Q: The target is a nitrate reductase molybdenum cofactor assembly chaperone from Terriglobia, perhaps only one domain of it, and the binder is a 64-residue minibinder. Every structure here, and every verdict on binding, comes from a prediction model; nothing was measured at the bench.
Target sequence: MALYSLLATVFEYPEPALQESLSRCMAVLPPGASESYAQLADFESAVRGKSSGQLQEIYTSAFDLRPDCTLNLGYHLFGDDGRRGLFLAELKDRMEARGIPLGVELPDHLSLVLRYLDVADEEDRLCLIGDCLIPALSRITPQFERSGNPYRCVLQSLLSLILYQHEELAISPGAVAHHAAAQRAVPFHILE
Starting binder: DEKKELAEEIIKFKKKVEEKFPEKPTIDTELALKVLKRLLKRLKQGNSIEPIRKRFEEVLERYQ

Structure prediction before any mutation:
Amino acid sequence: MALYSLLATVFEYPEPALQESLSRCMAVLPPGASESYAQLADFESAVRGKSSGQLQEIYTSAFDLRPDCTLNLGYHLFGDDGRRGLFLAELKDRMEARGIPLGVELPDHLSLVLRYLDVADEEDRLCLIGDCLIPALSRITPQFERSGNPYRCVLQSLLSLILYQHEELAISPGAVAHHAAAQRAVPFHILE
Amino acid sequence: DEKKELAEEIIKFKKKVEEKFPEKPTIDTELALKVLKRLLKRLKQGNSIEPIRKRFEEVLERYQ
Repeated sequence: MALYSLLATVFEYPEPALQESLSRCMAVLPPGASESYAQLADFESAVRGKSSGQLQEIYTSAFDLRPDCTLNLGYHLFGDDGRRGLFLAELKDRMEARGIPLGVELPDHLSLVLRYLDVADEEDRLCLIGDCLIPALSRITPQFERSGNPYRCVLQSLLSLILYQHEELAISPGAVAHHAAAQRAVPFHILE
Repeated sequence: DEKKELAEEIIKFKKKVEEKFPEKPTIDTELALKVLKRLLKRLKQGNSIEPIRKRFEEVLERYQ
């Protein structure tokens, strides 16, 4: 299973297999992603031994009570603006074209975006990382700075990994759109 | 029995949120409905009632 699809399972509403998912993530992290690894290990330690009900409460308290902490990335980009609806439609079309089952979450949920990264073409992947993931995660992670919720660790791990792999995209949010235009790719129009 | 009463309260409130919901949902409404749906599923699965009741009361307070 590819790296982002494994990480996606950690950001899904927890099921009894969470510990297996964490073990698999830590086993496949790039060797140089030592900060990301350490942060995943902290999360694994913090949730070890907890029941499914306890994990579900921890997850809900982290992500599903406050708008500022939602994993629906389009909210952080557009708020309650109609542009979020357009982004959802663009994501849905592309995810369905690549066989991503949407399930119960809306297409802008972090777990679905992560699953899409592994099957997206390069232009879509870089656009989502630079114009969606980095900006949205940069808004979400500070909300956990004073939090005792262990999901802080996995958010930090994901952001650390993305920055380790794609530092240049954090510097220039428009760089992906410029690259895609030069190659005649059709990136997410609403992110431009 | 206590489980059944709590489930009925959650269902009743979820319907109120759905009825007040305009054709364009806000993020607050979206999150409330997601949490309420998951609480009902946890009741059906036999999870402990008190954490579920506490969370439901929190959603009631926040959604006002």
What does the site look like, and how does the starting design sit on it?

A: The site mixes acidic target residues (E57, D64, D80, E105), a basic one (R84) and a nonpolar and aromatic patch around P67 and Y75. The binder's helix 2 does most of the work in the model. I27 lies against P67, T70 and Y75, and its backbone hydrogen-bonds to D80. E30 pairs with R84, L31 covers D64 and P67, and V35 meets T60 and D64. K34 and R38 both form salt bridges with D64 and E105, and R42 forms one with E57. Helix 3 adds R55, also paired with E57, and R62, near L65. This is the first parent.

Q: Take four helix 2 mutations together: E30K + K34H + V35F + R42Y. What happens?

A: This is a far poorer predicted binder, so the parent stays. The model cannot place the variant reliably, which leaves no new contacts to read. The parent's E30 pairs with target R84, so a lysine there probably meets like charge. Still, the four changes cannot be separated.

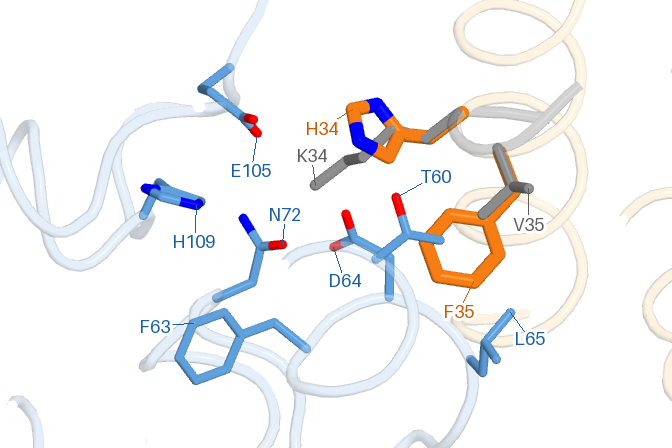
K34H and V35F laid onto the parent's pose, near target D64, N72 and E105, with old side chains gray, new ones orange and target residues blue. These views use one predicted model apiece and draw its polar contacts as dashes; the text follows the consensus of the predictions, so the two can differ.

Q: Next, helix 3 alone: R55W, where the arginine pairs with E57 and touches T60 and L65?

A: Predicted binding is weaker, and the parent is kept. W55 rests on S61 and L65 but no longer pairs with E57, and K34 loses its hydrogen bond to N72. Tryptophan is large but uncharged, so it probably cannot replace the arginine's attraction to an acid.

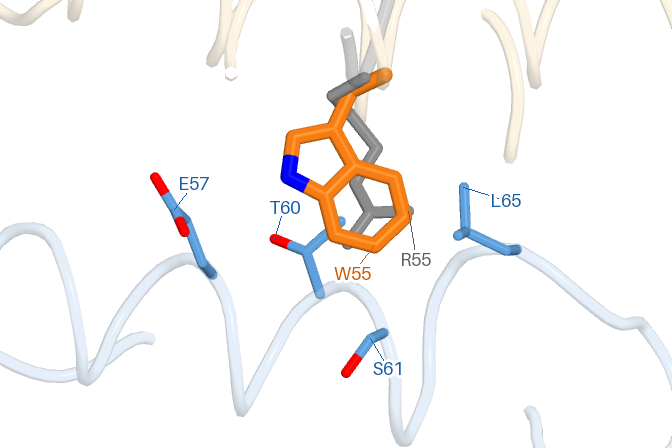
R55W beside target E57, T60, S61 and L65.

Q: And R42Y, at the helix 2 arginine that pairs with E57?

A: A predicted loss; the parent is unchanged. Y42 gives up E57 for a hydrogen bond to Y13. Nearby, R38 loses its salt bridge with E105 and V35 its contact with T60, while R55 gains a hydrogen bond to S61. The likeliest cost is the missing positive charge opposite E57.

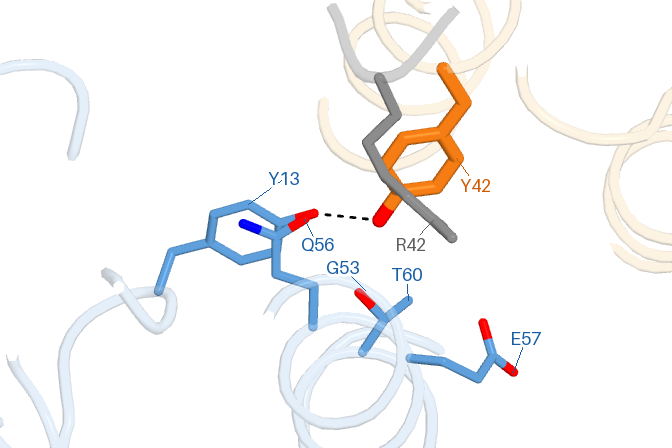
R42Y near target Y13, Q56 and E57.

Q: K34 reaches D64, E105 and N72. What does K34N do?

A: Very little: predicted binding is about level with the parent, which stays. N34 only grazes D64 and N72, and both salt bridges are gone. New contacts appear elsewhere, I27 with D80, L31 with R66 and K37 with V104, and they may offset the loss.

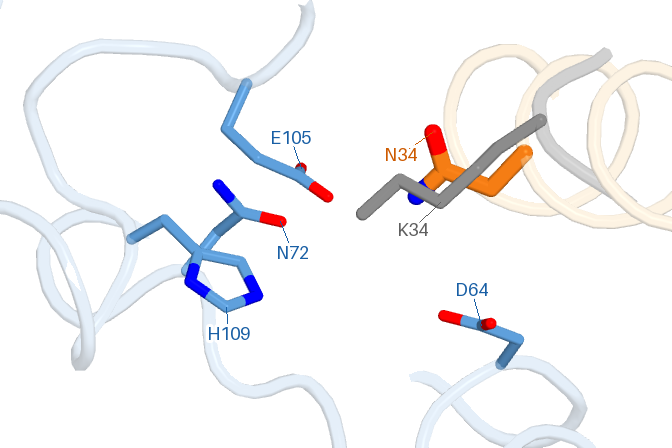
K34N near target D64, N72 and E105.

Q: Now a different helix 2 set: E30K + L31Q + K34Y + V35L?

A: The result is a much poorer predicted binder, and the parent holds. Y34 does well locally, with hydrogen bonds to N72, E105 and the backbone of L106. But the whole pose shifts: I27 leaves P67, T70 and Y75, K30 only brushes D80, and Q31 has slight contact with P67 and Y75. Losing nonpolar contact around I27 is a plausible cause, though no single mutation can be blamed.

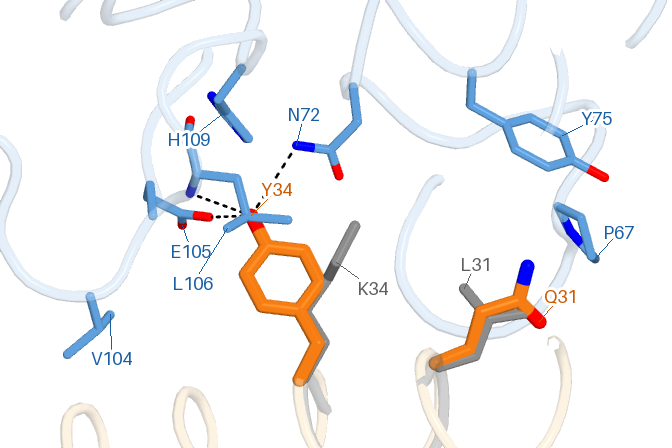
K34Y and L31Q, with the old binder laid onto the new pose, near target P67, N72, Y75 and E105.

Q: What about L39N, where the helix 2 leucine just grazes E57?

A: No real change in predicted binding, so the parent remains. N39 has no lasting contact with the target, while R42 picks up hydrogen bonds to Q56 and the backbone of G53. Since L39 contributed little contact, swapping it probably costs little.

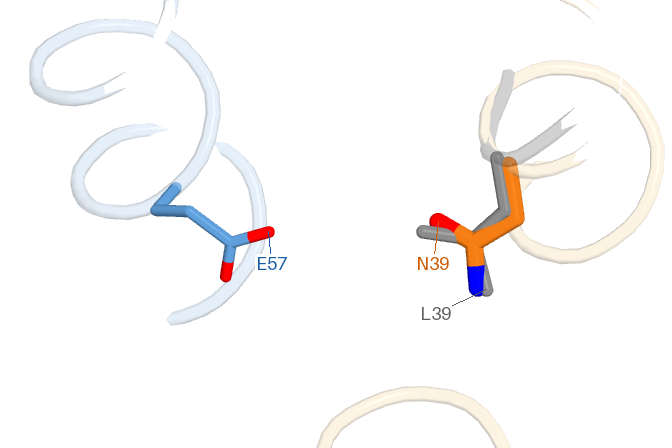
L39N near target E57.

Q: And E58P in helix 3, beside L65?

A: Predicted binding stays roughly where it was, and so does the parent. E58 had only a marginal contact with L65. P58 has none, and R62 also loses L65. Proline often disturbs helices, yet the prediction shows no clear penalty here.

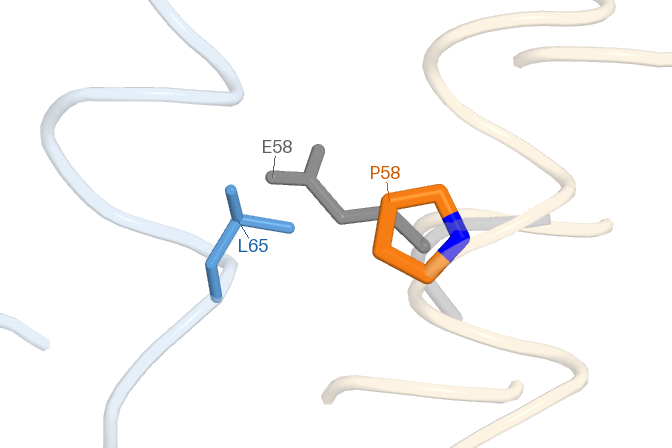
E58P near target L65.

Q: Back to position 55, this time with R55Y?

A: It comes out about even with the parent, which is retained. Y55 loses the salt bridge but hydrogen-bonds to the backbone of E57 and rests on E57, S61 and L65. Tyrosine's polar hydroxyl may explain why it fares better than tryptophan did.

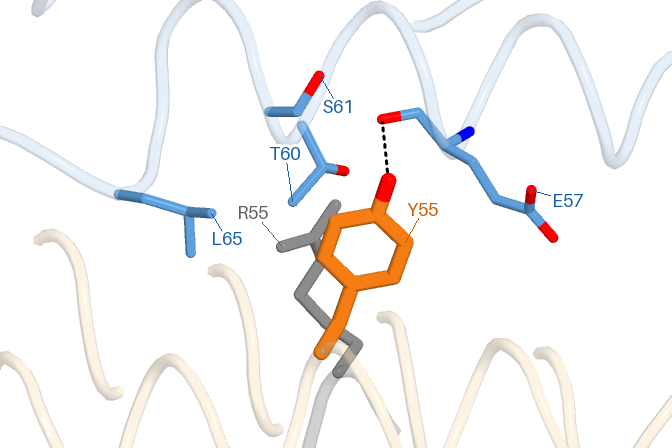
R55Y beside target E57, S61 and L65.

Q: Four at once again: I27R + K34M + R42E + R55S?

A: Predicted binding is far weaker, and the parent stays. There is no reliable pose to compare. The set removes the nonpolar I27 and three positive side chains that face acids, and R42E sets a negative charge near E57. Repulsion there is likely, but the shares cannot be divided.

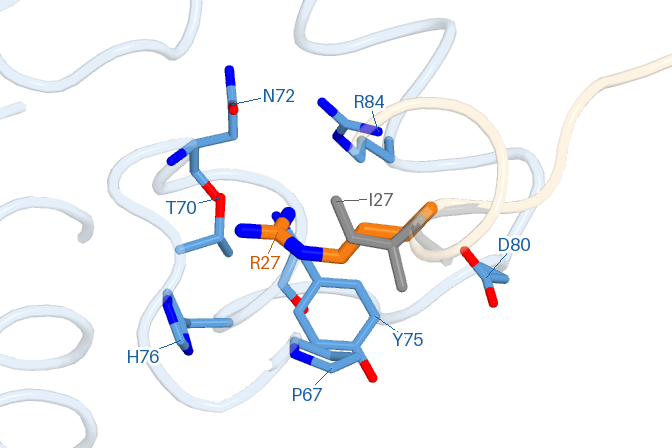
I27R laid onto the parent's pose, near target P67, Y75, D80 and R84.

Q: R38 touches Y13 and forms salt bridges with D64 and E105. What does R38N do?

A: It is a better predicted binder and becomes the new parent. N38 keeps Y13 but gives up both salt bridges. Meanwhile I27 also meets D80, L31 reaches R66 and K34 now rests on D64. Perhaps the smaller, neutral side chain leaves K34 more room beside the acids, but the contacts do not settle it.

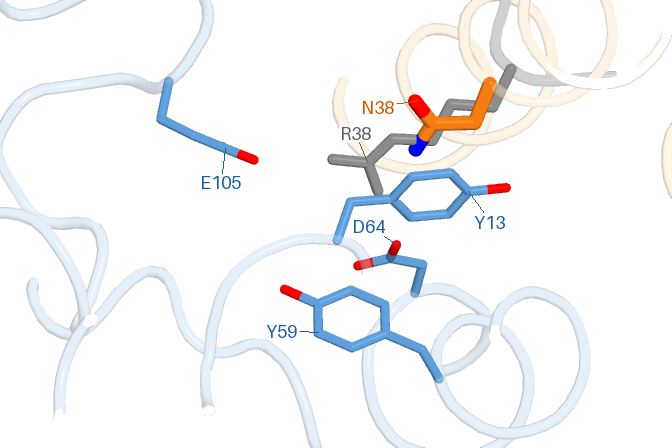
R38N near target Y13, D64 and E105.

Q: On the parent with N38, try L31H + K34N + V35H + P51K?

A: A large predicted loss, so the N38 parent is kept. The model finds no pose it trusts. L31 had covered D64, R66 and P67, and V35 had met T60 and D64, so two nonpolar side chains give way to more polar histidines. That is a likely weakness, but the set does not isolate it.

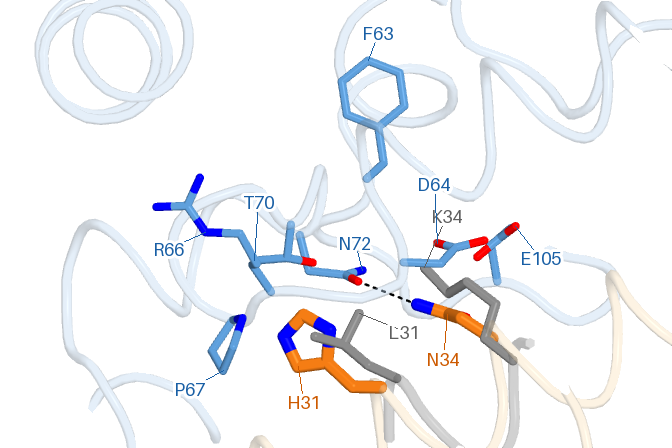
L31H and K34N near target D64, P67, N72 and E105.

Q: Then I27Q by itself, against P67, T70, Y75 and D80?

A: It is a far poorer predicted binder, and the parent does not change. This single swap is enough to leave the model without a dependable pose. Glutamine is polar, so it probably suits the patch around P67 and Y75 less well than isoleucine.

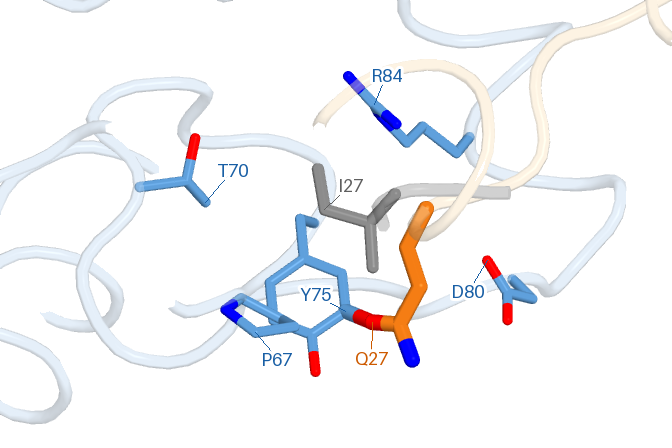
I27Q near target P67, T70, Y75 and D80.

Q: Now four mutations mostly away from the interface: T26P + N47D + I52V + V59A?

A: Together they give a predicted gain, and this becomes the parent. T26 and N47 sit in loops and graze D80, and G53 and Q56, before and after the change. I52 and V59, in helix 3, have no steady contact either way. K24 now rests on L88, though close to the like-charged R84, and V35 loses T60. These contacts do not explain the gain, and none of the four can claim it.

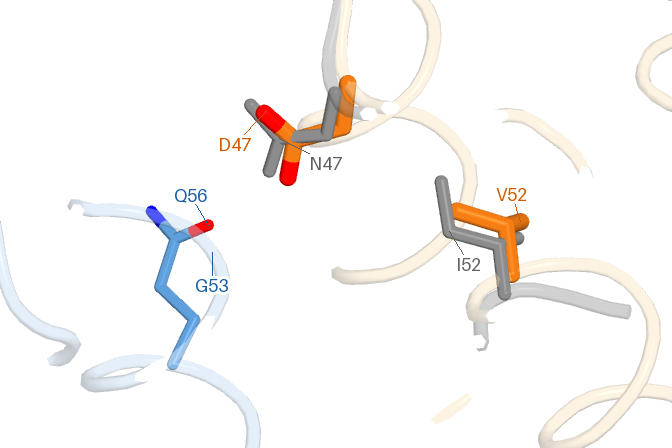
N47D and I52V near target G53 and Q56.

Q: On that parent, E30L + R42N + R55S + R62W?

A: Predicted binding is much weaker, so the parent stands. No trustworthy pose emerges. The parent's E30 pairs with R84, and R42 and R55 with E57; all three lose their charge here, which probably hurts. R62W, near L65, changes too, so the blame stays shared.

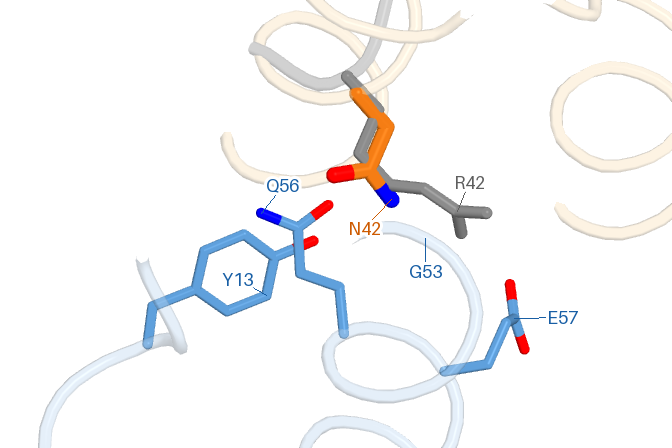
R42N laid onto the parent's pose, near target Y13, Q56 and E57.

Q: And E30I + V35I + Q45N + R62F?

A: Another large predicted loss, with the parent unchanged and no pose to rely on. E30I removes the negative partner of R84, a likely cost. V35I is a mild change beside D64, Q45 only skims Q56, and R62F alters the contact with L65. Their separate effects are unknown.

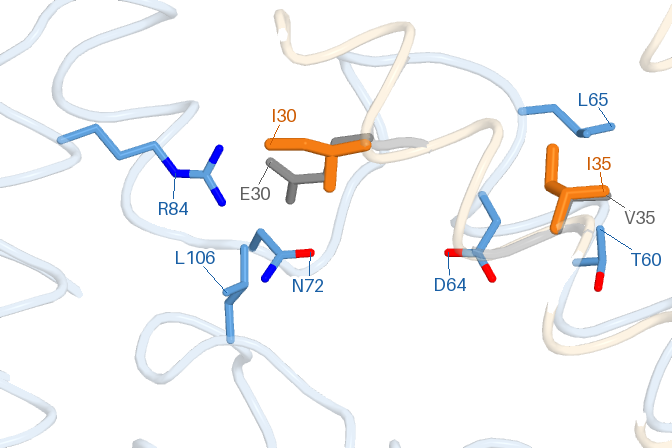
E30I and V35I laid onto the parent's pose, near target D64, R84 and L106.

Q: Does I27Q behave the same on this newer parent?

A: It is again a poorer predicted binder, though by less, and the parent stays. This time the pose holds. Q27 still touches P67 and Y75, keeps the backbone hydrogen bond to D80, and adds hydrogen bonds to T70, N72 and R84. Those polar gains apparently do not repay the loss of a nonpolar side chain.

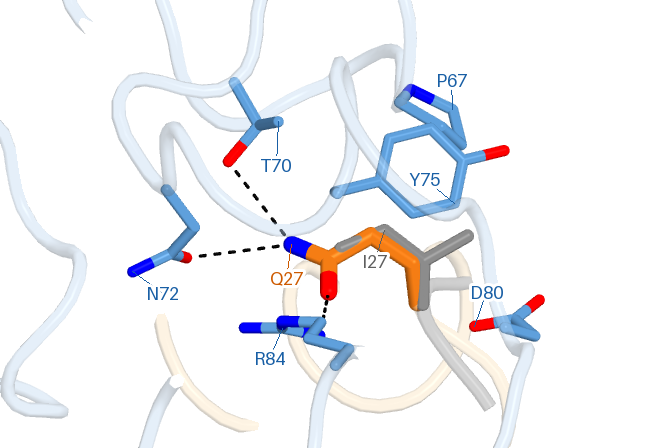
I27Q on the newer parent, near target P67, T70, N72 and R84.

Q: Combine it: I27Q + N38R + Q45N + R55M?

A: Predicted binding is far weaker, and the parent is kept. Q27 makes much the same hydrogen bonds, and R38 regains salt bridges with D64 and E105. M55, however, loses its charge pairing with E57 and its hydrogen bond to S61, and K24 leaves R84 and L88. The drop exceeds that of I27Q alone, so the other changes probably add to it, but which ones is unclear.

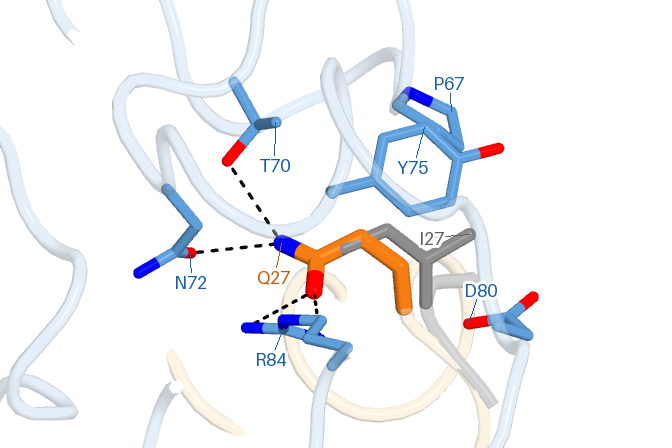
I27Q in the combined variant, near target P67, T70, N72 and R84.

Q: Which design is best, then?

A: The parent carrying R38N plus T26P + N47D + I52V + V59A. It is a better predicted binder than the start, with a confidently modelled interface.
Best design: DEKKELAEEIIKFKKKVEEKFPEKPPIDTELALKVLKNLLKRLKQGDSIEPVRKRFEEALERYQ

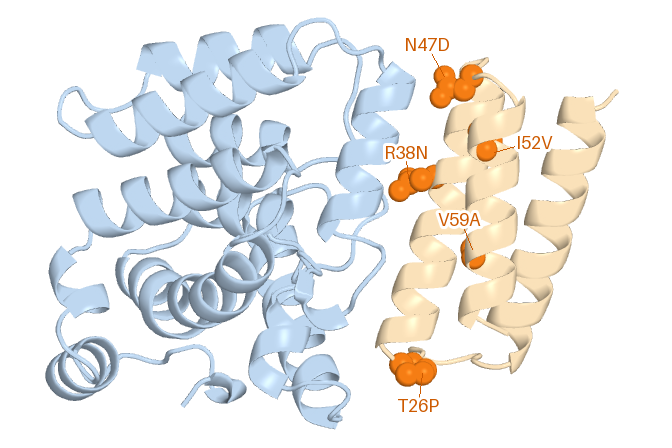
The whole complex, target pale blue and binder pale orange, with side chains that differ from the start as orange spheres.

Q: What does this target want from a binder?

A: The predictions favor a nonpolar side chain at 27, against P67 and Y75: glutamine loses on both parents where it is tried alone. They favor a positive charge at 42, facing E57, since tyrosine alone is poorer. At 55, arginine or tyrosine serves and tryptophan is weaker; serine and methionine appear only in poor combinations.

Position 38 favors a small, neutral asparagine over arginine, even beside acids, so more salt bridges do not guarantee stronger predicted binding. Position 34 tolerates asparagine, at least in the starting design, although lysine reaches D64, N72 and E105.

Keeping E30 opposite R84, and nonpolar side chains at 31 and 35, is sensible but less certain, because those positions change only in groups. R62, near L65, carries the same doubt. Positions 39 and 58 matter little on their own. What to avoid is a polar side chain at 27, an uncharged one at 42, and several interface changes at once: every such set here is predicted to be far worse.